# Editing a nanobody against a bacterial PIN domain protein

The target is a putative nucleic-acid-binding protein from bacteria that contains a PIN domain. Its site is a mostly helical surface that mixes nonpolar side chains with acidic ones.

Target sequence: MKVALDTNILAYAEGVNGGARQATTNTWLEAAPIGDVVIPAQALGELFNLLVRKAGRSPADAQEAVLAWRNAYPVVDTSAEIVVQAARLVAHHGLSTWDAVILAAAGAAGCRLLLSEDLQDGFNWGGLTVVNPYTASDRSTDRSTSAKASVDRPASDPYPPLGWLR

Starting nanobody: QVQLVESGGGMVQPGGSLRLSCAASGFVFYLAAMSWVRRAPGKGPEWVSTIQPYDGSTDYADSVKGRFTISRDNAKNTLYLQMNSLKPEDTALYYCAKAKLANPDEYNYWGQGTQVTVSS

Predicted starting complex, target first:
């Protein structure tokens, strides 16, 4: 089963918010079956900017981090087709532009899951489901006002077990 | 704020053994190529060993092959160096270092070092 990573998953792995989320995220990613994890190229670009501007890393250190992620996992390039699909997602589902690019890239790679904290947990598009992997260890954020996608997700939706994500 | 903290050094007789540890924090350890580098008295740094992040492949300086074993525990963010059959020429300050992916002969982070003294 293919899983795509949003920018905030990478940021937690890099310790932007520190603490338990860094350790939790890296435990999941290290346990993931080889080849089951992909990274949208847009998420790598956003990570670089976030590490420099928000985490205070030098551009050289941020480059090393981006290289490490690119070397570890397949990266999904942003094609013109992905940009067109992202525009449809914005028009029809109200996603932000760059979130839509990440989601469209995950769809183009054949992913079943997109791991994200910022997108609406449980949002489903064409068999791709957005999952917030932190919900068991975190109180619910208010997703209805800032990051809500077109799907309101009840707790009974069947996911694959996330044990390999720990 | 990257930290690499070495431990496990000490005094040992020739033929003895030591196990060095390096606790890492502040970067994604399981993605990093990690090295041991040593500096003998009055000498420049000498590469000892490297372990790669994915396949765990290892490489060693000729002077330590067959005697030293590098390993990592990604769950504990810890790098190890098992040193066996120690010789007086192994006396050095041993550093844990994160190797650059773009240029593996360069390092972007270093620890403070742990002293190994092999004396007859």

The site includes the target's Leu67, Ala68, Trp69 and Ala72, along with the acidic Glu14, Glu30, Asp61 and Glu64, and Tyr73 in a loop. Residues are numbered sequentially along each chain, without an antibody numbering scheme. All structures and binding outcomes here are computed predictions, not measurements.

Each candidate is made from the current lead, initially the starting nanobody, and compared with it. CDR1, CDR2 and CDR3 are the nanobody's binding loops.

## 1. Y54A

What happens when Y54A cuts a CDR2 tyrosine down to alanine?

Result: Predicted affinity is far lower. The binder's Tyr54 rests against the target's Ala72, and with alanine there the nanobody cannot be placed reliably. A methyl group is probably too short to cover this part of the surface.

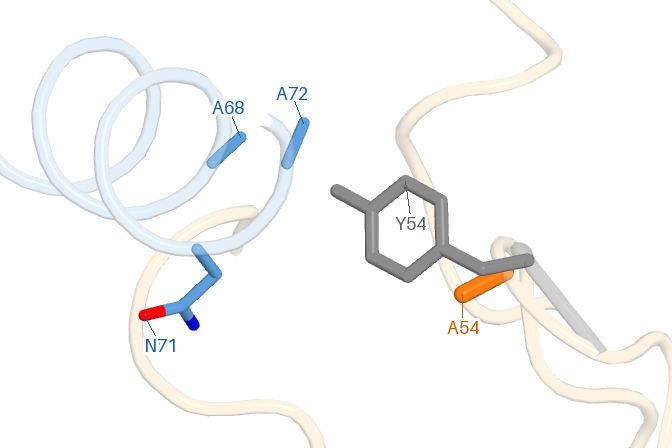
Y54A overlaid on the lead's pose, with the old side chain in gray, the new one in orange, and target Ala68, Asn71 and Ala72 in blue. Here and below, any dashes link polar atoms that lie close in one sampled model; the text follows the consensus of the predictions, so the two can differ.

## 2. Y30Q

How does Y30Q, which trades a CDR1 aromatic ring for a polar amide, fare?

Result: The candidate is predicted to bind far worse. The binder's Tyr30 lies against target Asn26, Leu29 and Glu30 and hydrogen-bonds to Tyr73, whereas the edited nanobody has no well-defined binding position. Glutamine can form hydrogen bonds too, so the missing ring may be what matters.

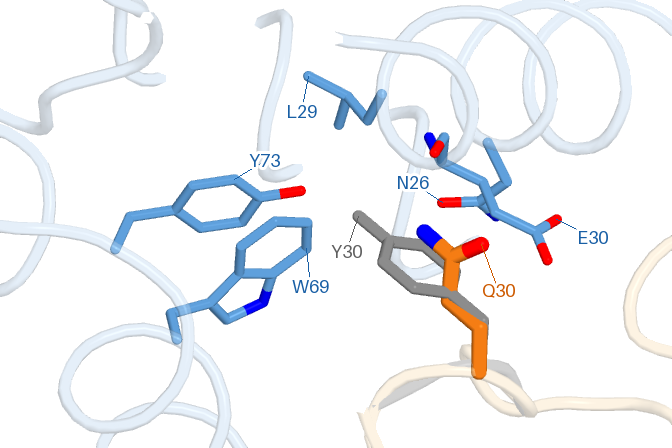
Y30Q overlaid on the lead's pose, near target Asn26, Leu29, Glu30 and Tyr73.

## 3. V28L

V28L lengthens a nonpolar CDR1 side chain by one carbon. What follows?

Result: This candidate ranks far lower. The binder's Val28 sits against target Glu14 and Trp69, and leucine yields no convincing complex. The space may suit a compact side chain and leave little room for extra length.

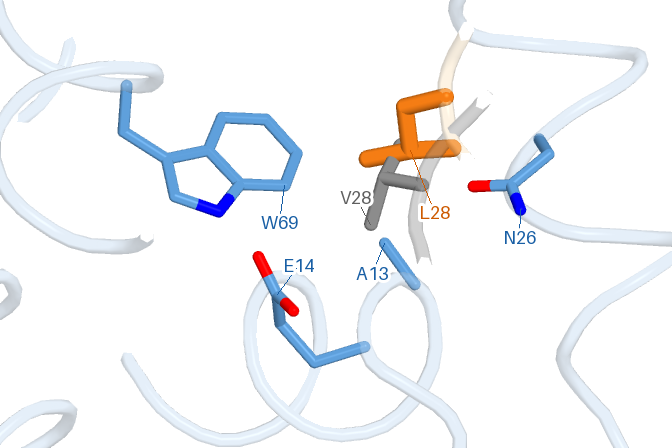
V28L beside target Ala13, Glu14, Asn26 and Trp69.

## 4. L101I

What is the effect of L101I, which swaps a CDR3 leucine for its isomer?

Result: Predicted affinity is higher, and this candidate becomes the current lead. Both residues contact target Leu67 and Ala68 and hydrogen-bond through their backbone to Glu64, so the contacts do not explain the gain. Branching nearer the backbone may subtly improve the fit.

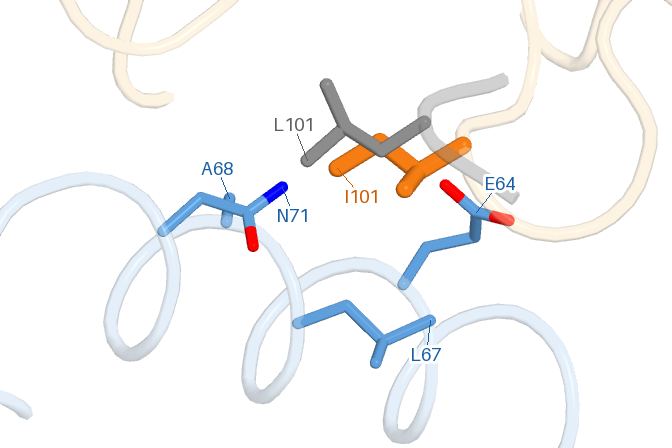
L101I with target Glu64, Leu67, Ala68 and Asn71.

## 5. N103H

With Ile101 in place, how does the CDR3 edit N103H compare?

Result: The candidate is expected to be a much weaker binder. The binder's Asn103 only grazes target Glu64, yet histidine leaves the nanobody's placement uncertain. So light a contact hardly explains the loss. Asparagine may support the loop's shape, or the ring may crowd its neighbours.

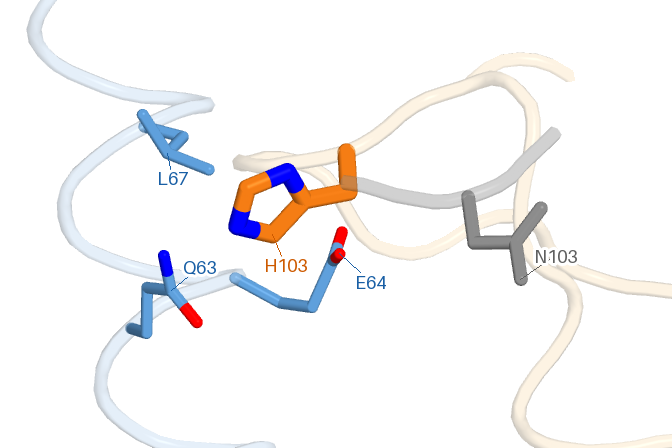
N103H superimposed on the lead's pose, near target Gln63, Glu64 and Leu67.

## 6. V28L and A102E

What happens when V28L in CDR1 is paired with A102E in CDR3?

Result: The pair ranks far lower. In the lead, Val28 meets target Glu14 and Trp69, and the backbone of Ala102 hydrogen-bonds to target Glu64. No dependable complex emerges after the edits. The new glutamate might repel Glu64, but V28L is already damaging alone in the starting design, so the effect of A102E is unknown.

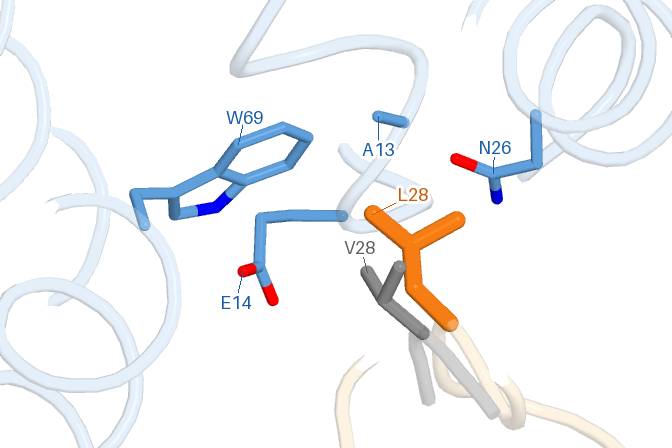
V28L overlaid on the lead's pose, among target Ala13, Glu14, Asn26 and Trp69.

## 7. I101W and N103Y

I101W and N103Y put two aromatic side chains into CDR3. How does the candidate rank?

Result: It ranks far below the current lead. The binder's Ile101 fits against target Leu67 and Ala68 while Asn103 brushes Glu64, and the aromatic version has no trustworthy bound arrangement. Excess bulk against the helix is plausible, though neither edit can be singled out.

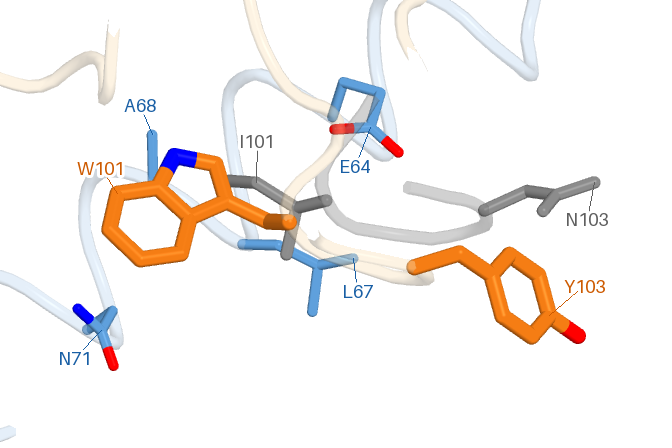
I101W and N103Y with target Glu64, Leu67, Ala68 and Asn71.

## 8. Y54K

What does Y54K do by placing a long, positively charged side chain in CDR2?

Result: Predicted affinity is about the same, and the lead keeps its tyrosine. The contact of Tyr54 with target Ala72 gives way to a faint one between Lys54 and target Tyr73. A ring is apparently not essential here, and lysine's long chain may supply bulk that alanine lacks.

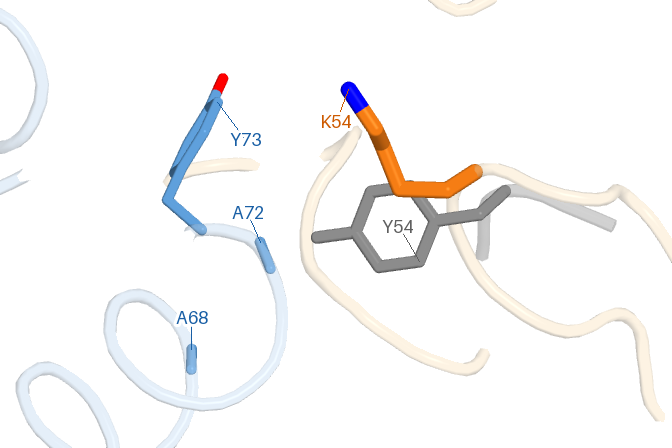
Y54K beside target Ala68, Ala72 and Tyr73.

## 9. F27L and K98L

How does the nanobody respond to two new leucines, F27L in CDR1 and K98L in CDR3?

Result: It is predicted to bind much worse. In the lead, Phe27 skims target Gln22 and Lys98 forms a salt bridge with target Glu64. The candidate cannot be positioned with confidence. Leucine cannot pair with a charge, which is a likely cause, but losing Phe27 could also disturb CDR1.

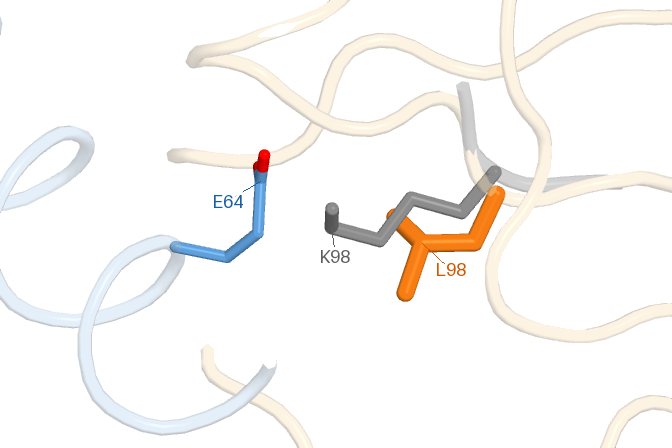
K98L superimposed on the lead's pose, with target Glu64.

## 10. Y54F

Y54F removes only the hydroxyl from the CDR2 tyrosine. What is the outcome?

Result: The candidate is expected to be a stronger binder and becomes the current lead, carrying Phe54 and Ile101. Phenylalanine keeps the contact with target Ala72 and also reaches target Ile34. Both are nonpolar, so a ring without a polar tip probably suits them better.

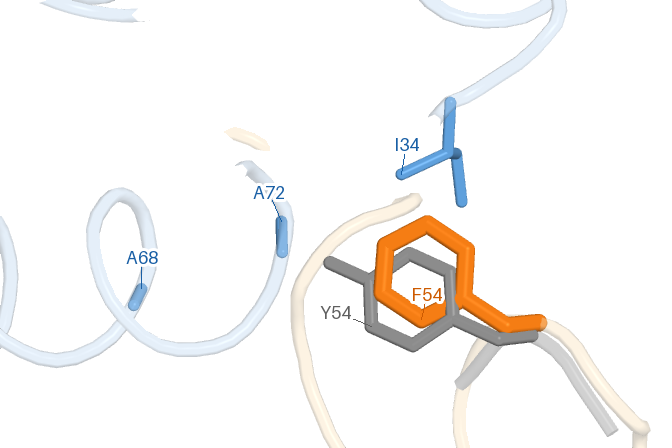
Y54F with target Ile34, Ala68 and Ala72.

## 11. Y30H

What changes when Y30H gives CDR1 a smaller, more polar ring?

Result: Predicted affinity is lower. The binder's His30 still lies against target Asn26 and Glu30 and gains a hydrogen bond to Asn26, but it lacks tyrosine's contact with Leu29 and hydrogen bond to Tyr73. The binder's Val28 also loses touch with target Trp69. Histidine seems to fill tyrosine's role only in part, perhaps for lack of reach.

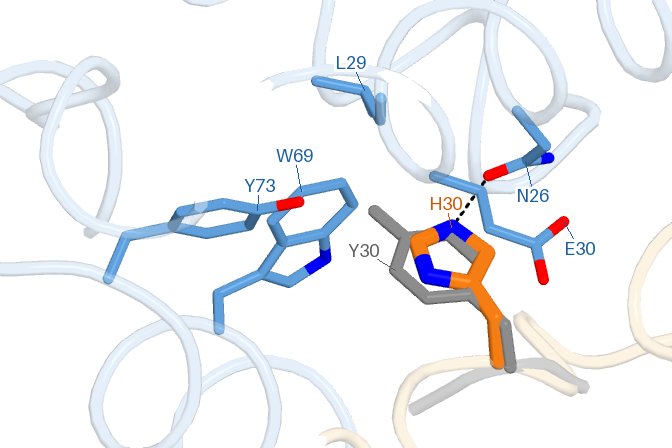
Y30H among target Asn26, Leu29, Glu30, Trp69 and Tyr73.

## 12. F54L and A102Y

F54L takes a ring out of CDR2 while A102Y adds one to CDR3. What is the net effect?

Result: The candidate is predicted to bind worse. Its Leu54 retains target Ala72 but loses Ile34. Its Tyr102 leans on target Glu64 and Leu67, without the backbone hydrogen bond that Ala102 makes to Glu64. Either loss could outweigh the added packing.

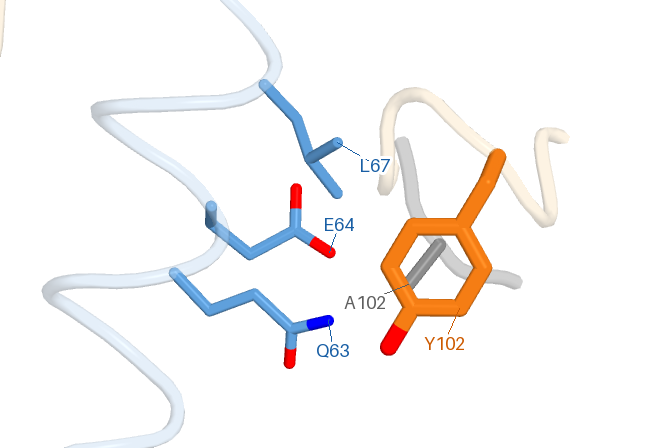
A102Y beside target Gln63, Glu64 and Leu67.

## 13. L31E

How does L31E, which introduces a negative charge into CDR1, compare with the current lead?

Result: It ranks far lower. The binder's Leu31 covers target Ala68 and Trp69, and glutamate gives no reliable binding position. Burying a charge against nonpolar groups is generally costly, and the site's acidic residues may add repulsion.

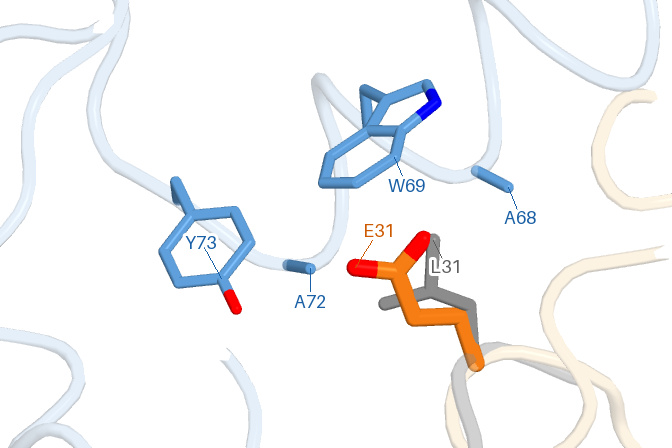
L31E overlaid on the lead's pose, near target Ala68, Trp69, Ala72 and Tyr73.

## 14. K98Q

What follows when K98Q replaces a CDR3 lysine with a neutral, polar residue?

Result: Predicted affinity is much lower, and the modelled complex becomes uncertain. The binder's Lys98 makes only marginal contact with target Glu64 in this lead, although they form a salt bridge in earlier ones. Together with the candidate containing K98L, this suggests that positive charge here matters even without close contact.

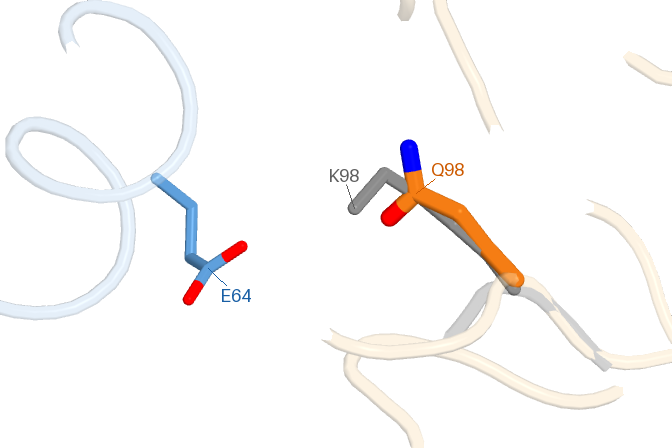
K98Q overlaid on the lead's pose, with target Glu64.

## 15. L31M

L31M exchanges a branched CDR1 side chain for an unbranched one that is also nonpolar. How does it fare?

Result: The candidate is expected to be a far weaker binder. Whereas Leu31 nestles against target Ala68 and Trp69, the methionine version finds no clear placement. Since both glutamate and methionine rank poorly, this patch seems to need leucine's shape as well as its nonpolar character.

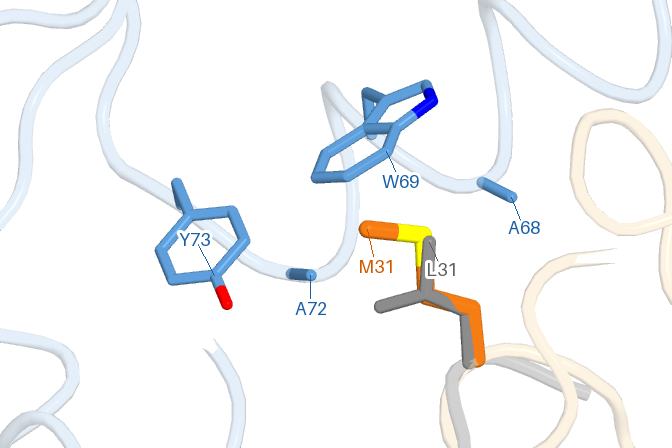
L31M superimposed on the lead's pose, beside target Ala68, Trp69, Ala72 and Tyr73.

## 16. D55P and I101A

What happens when D55P puts proline in CDR2 and I101A shortens a CDR3 side chain?

Result: The candidate is predicted to bind better, and both edits pass into the current lead. Like Ile101, Ala101 contacts target Leu67 and Ala68 and hydrogen-bonds through its backbone to Glu64, and it adds a backbone hydrogen bond to target Asn71. The binder's Asn108 gains a hydrogen bond to target Glu64, while Lys100 loses its packing and Ala102 its backbone hydrogen bond there.

Neither Asp55 nor Pro55 touches the target consistently. Alanine may let CDR3 settle differently against the helix, and proline may stiffen CDR2 or help by removing a negative charge. Their contributions cannot be separated.

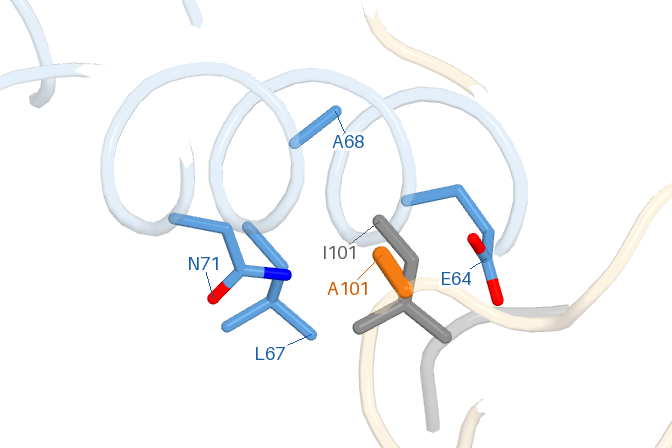
I101A with target Glu64, Leu67, Ala68 and Asn71.

## The best design and what the target wants

Candidate 16 is the best overall. It differs from the starting nanobody by Y54F, D55P and L101A, its predicted affinity is far higher, and its interface is modelled with confidence.

Final sequence: QVQLVESGGGMVQPGGSLRLSCAASGFVFYLAAMSWVRRAPGKGPEWVSTIQPFPGSTDYADSVKGRFTISRDNAKNTLYLQMNSLKPEDTALYYCAKAKAANPDEYNYWGQGTQVTVSS

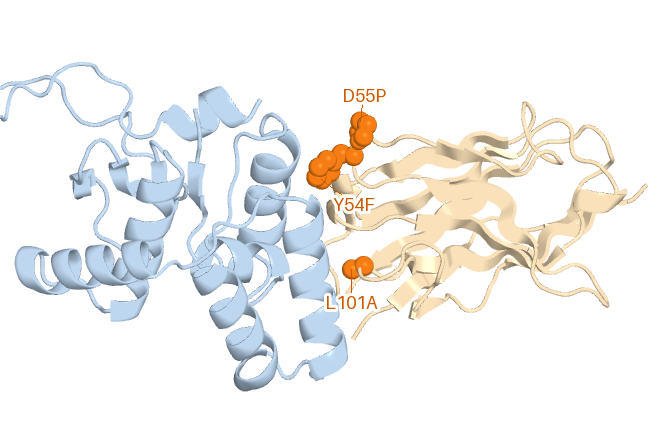
The whole final complex, with the target in pale blue, the binder in pale orange and the side chains changed by Y54F, D55P and L101A as orange spheres.

In CDR1, the predictions favor closely fitting shapes: compact Val28 against target Glu14 and Trp69, branched Leu31 against target Ala68 and Trp69, and Tyr30 lying on target Asn26 and Glu30 with a hydrogen bond to Tyr73. In CDR2, they favor a sizeable side chain at position 54, with phenylalanine over target Ala72 the best of those tried.

In CDR3, they favor a positive Lys98 near target Glu64, restored to a salt bridge in the final design. Position 101 suits a small or medium nonpolar residue against target Leu67 and Ala68, either isoleucine or, alongside Pro55, alanine. The binder's Asn108, Tyr109 and framework Asn74 hydrogen-bond to target Glu64, Asp61 and Glu30 respectively, though no edit tests them.

The predictions argue against the replacements tried at binder positions 28, 30 and 31, even conservative ones, and against shrinking position 54 to alanine or neutralizing Lys98. Every candidate with a ring at positions 101 to 103 also ranks lower, although only N103H is tested alone.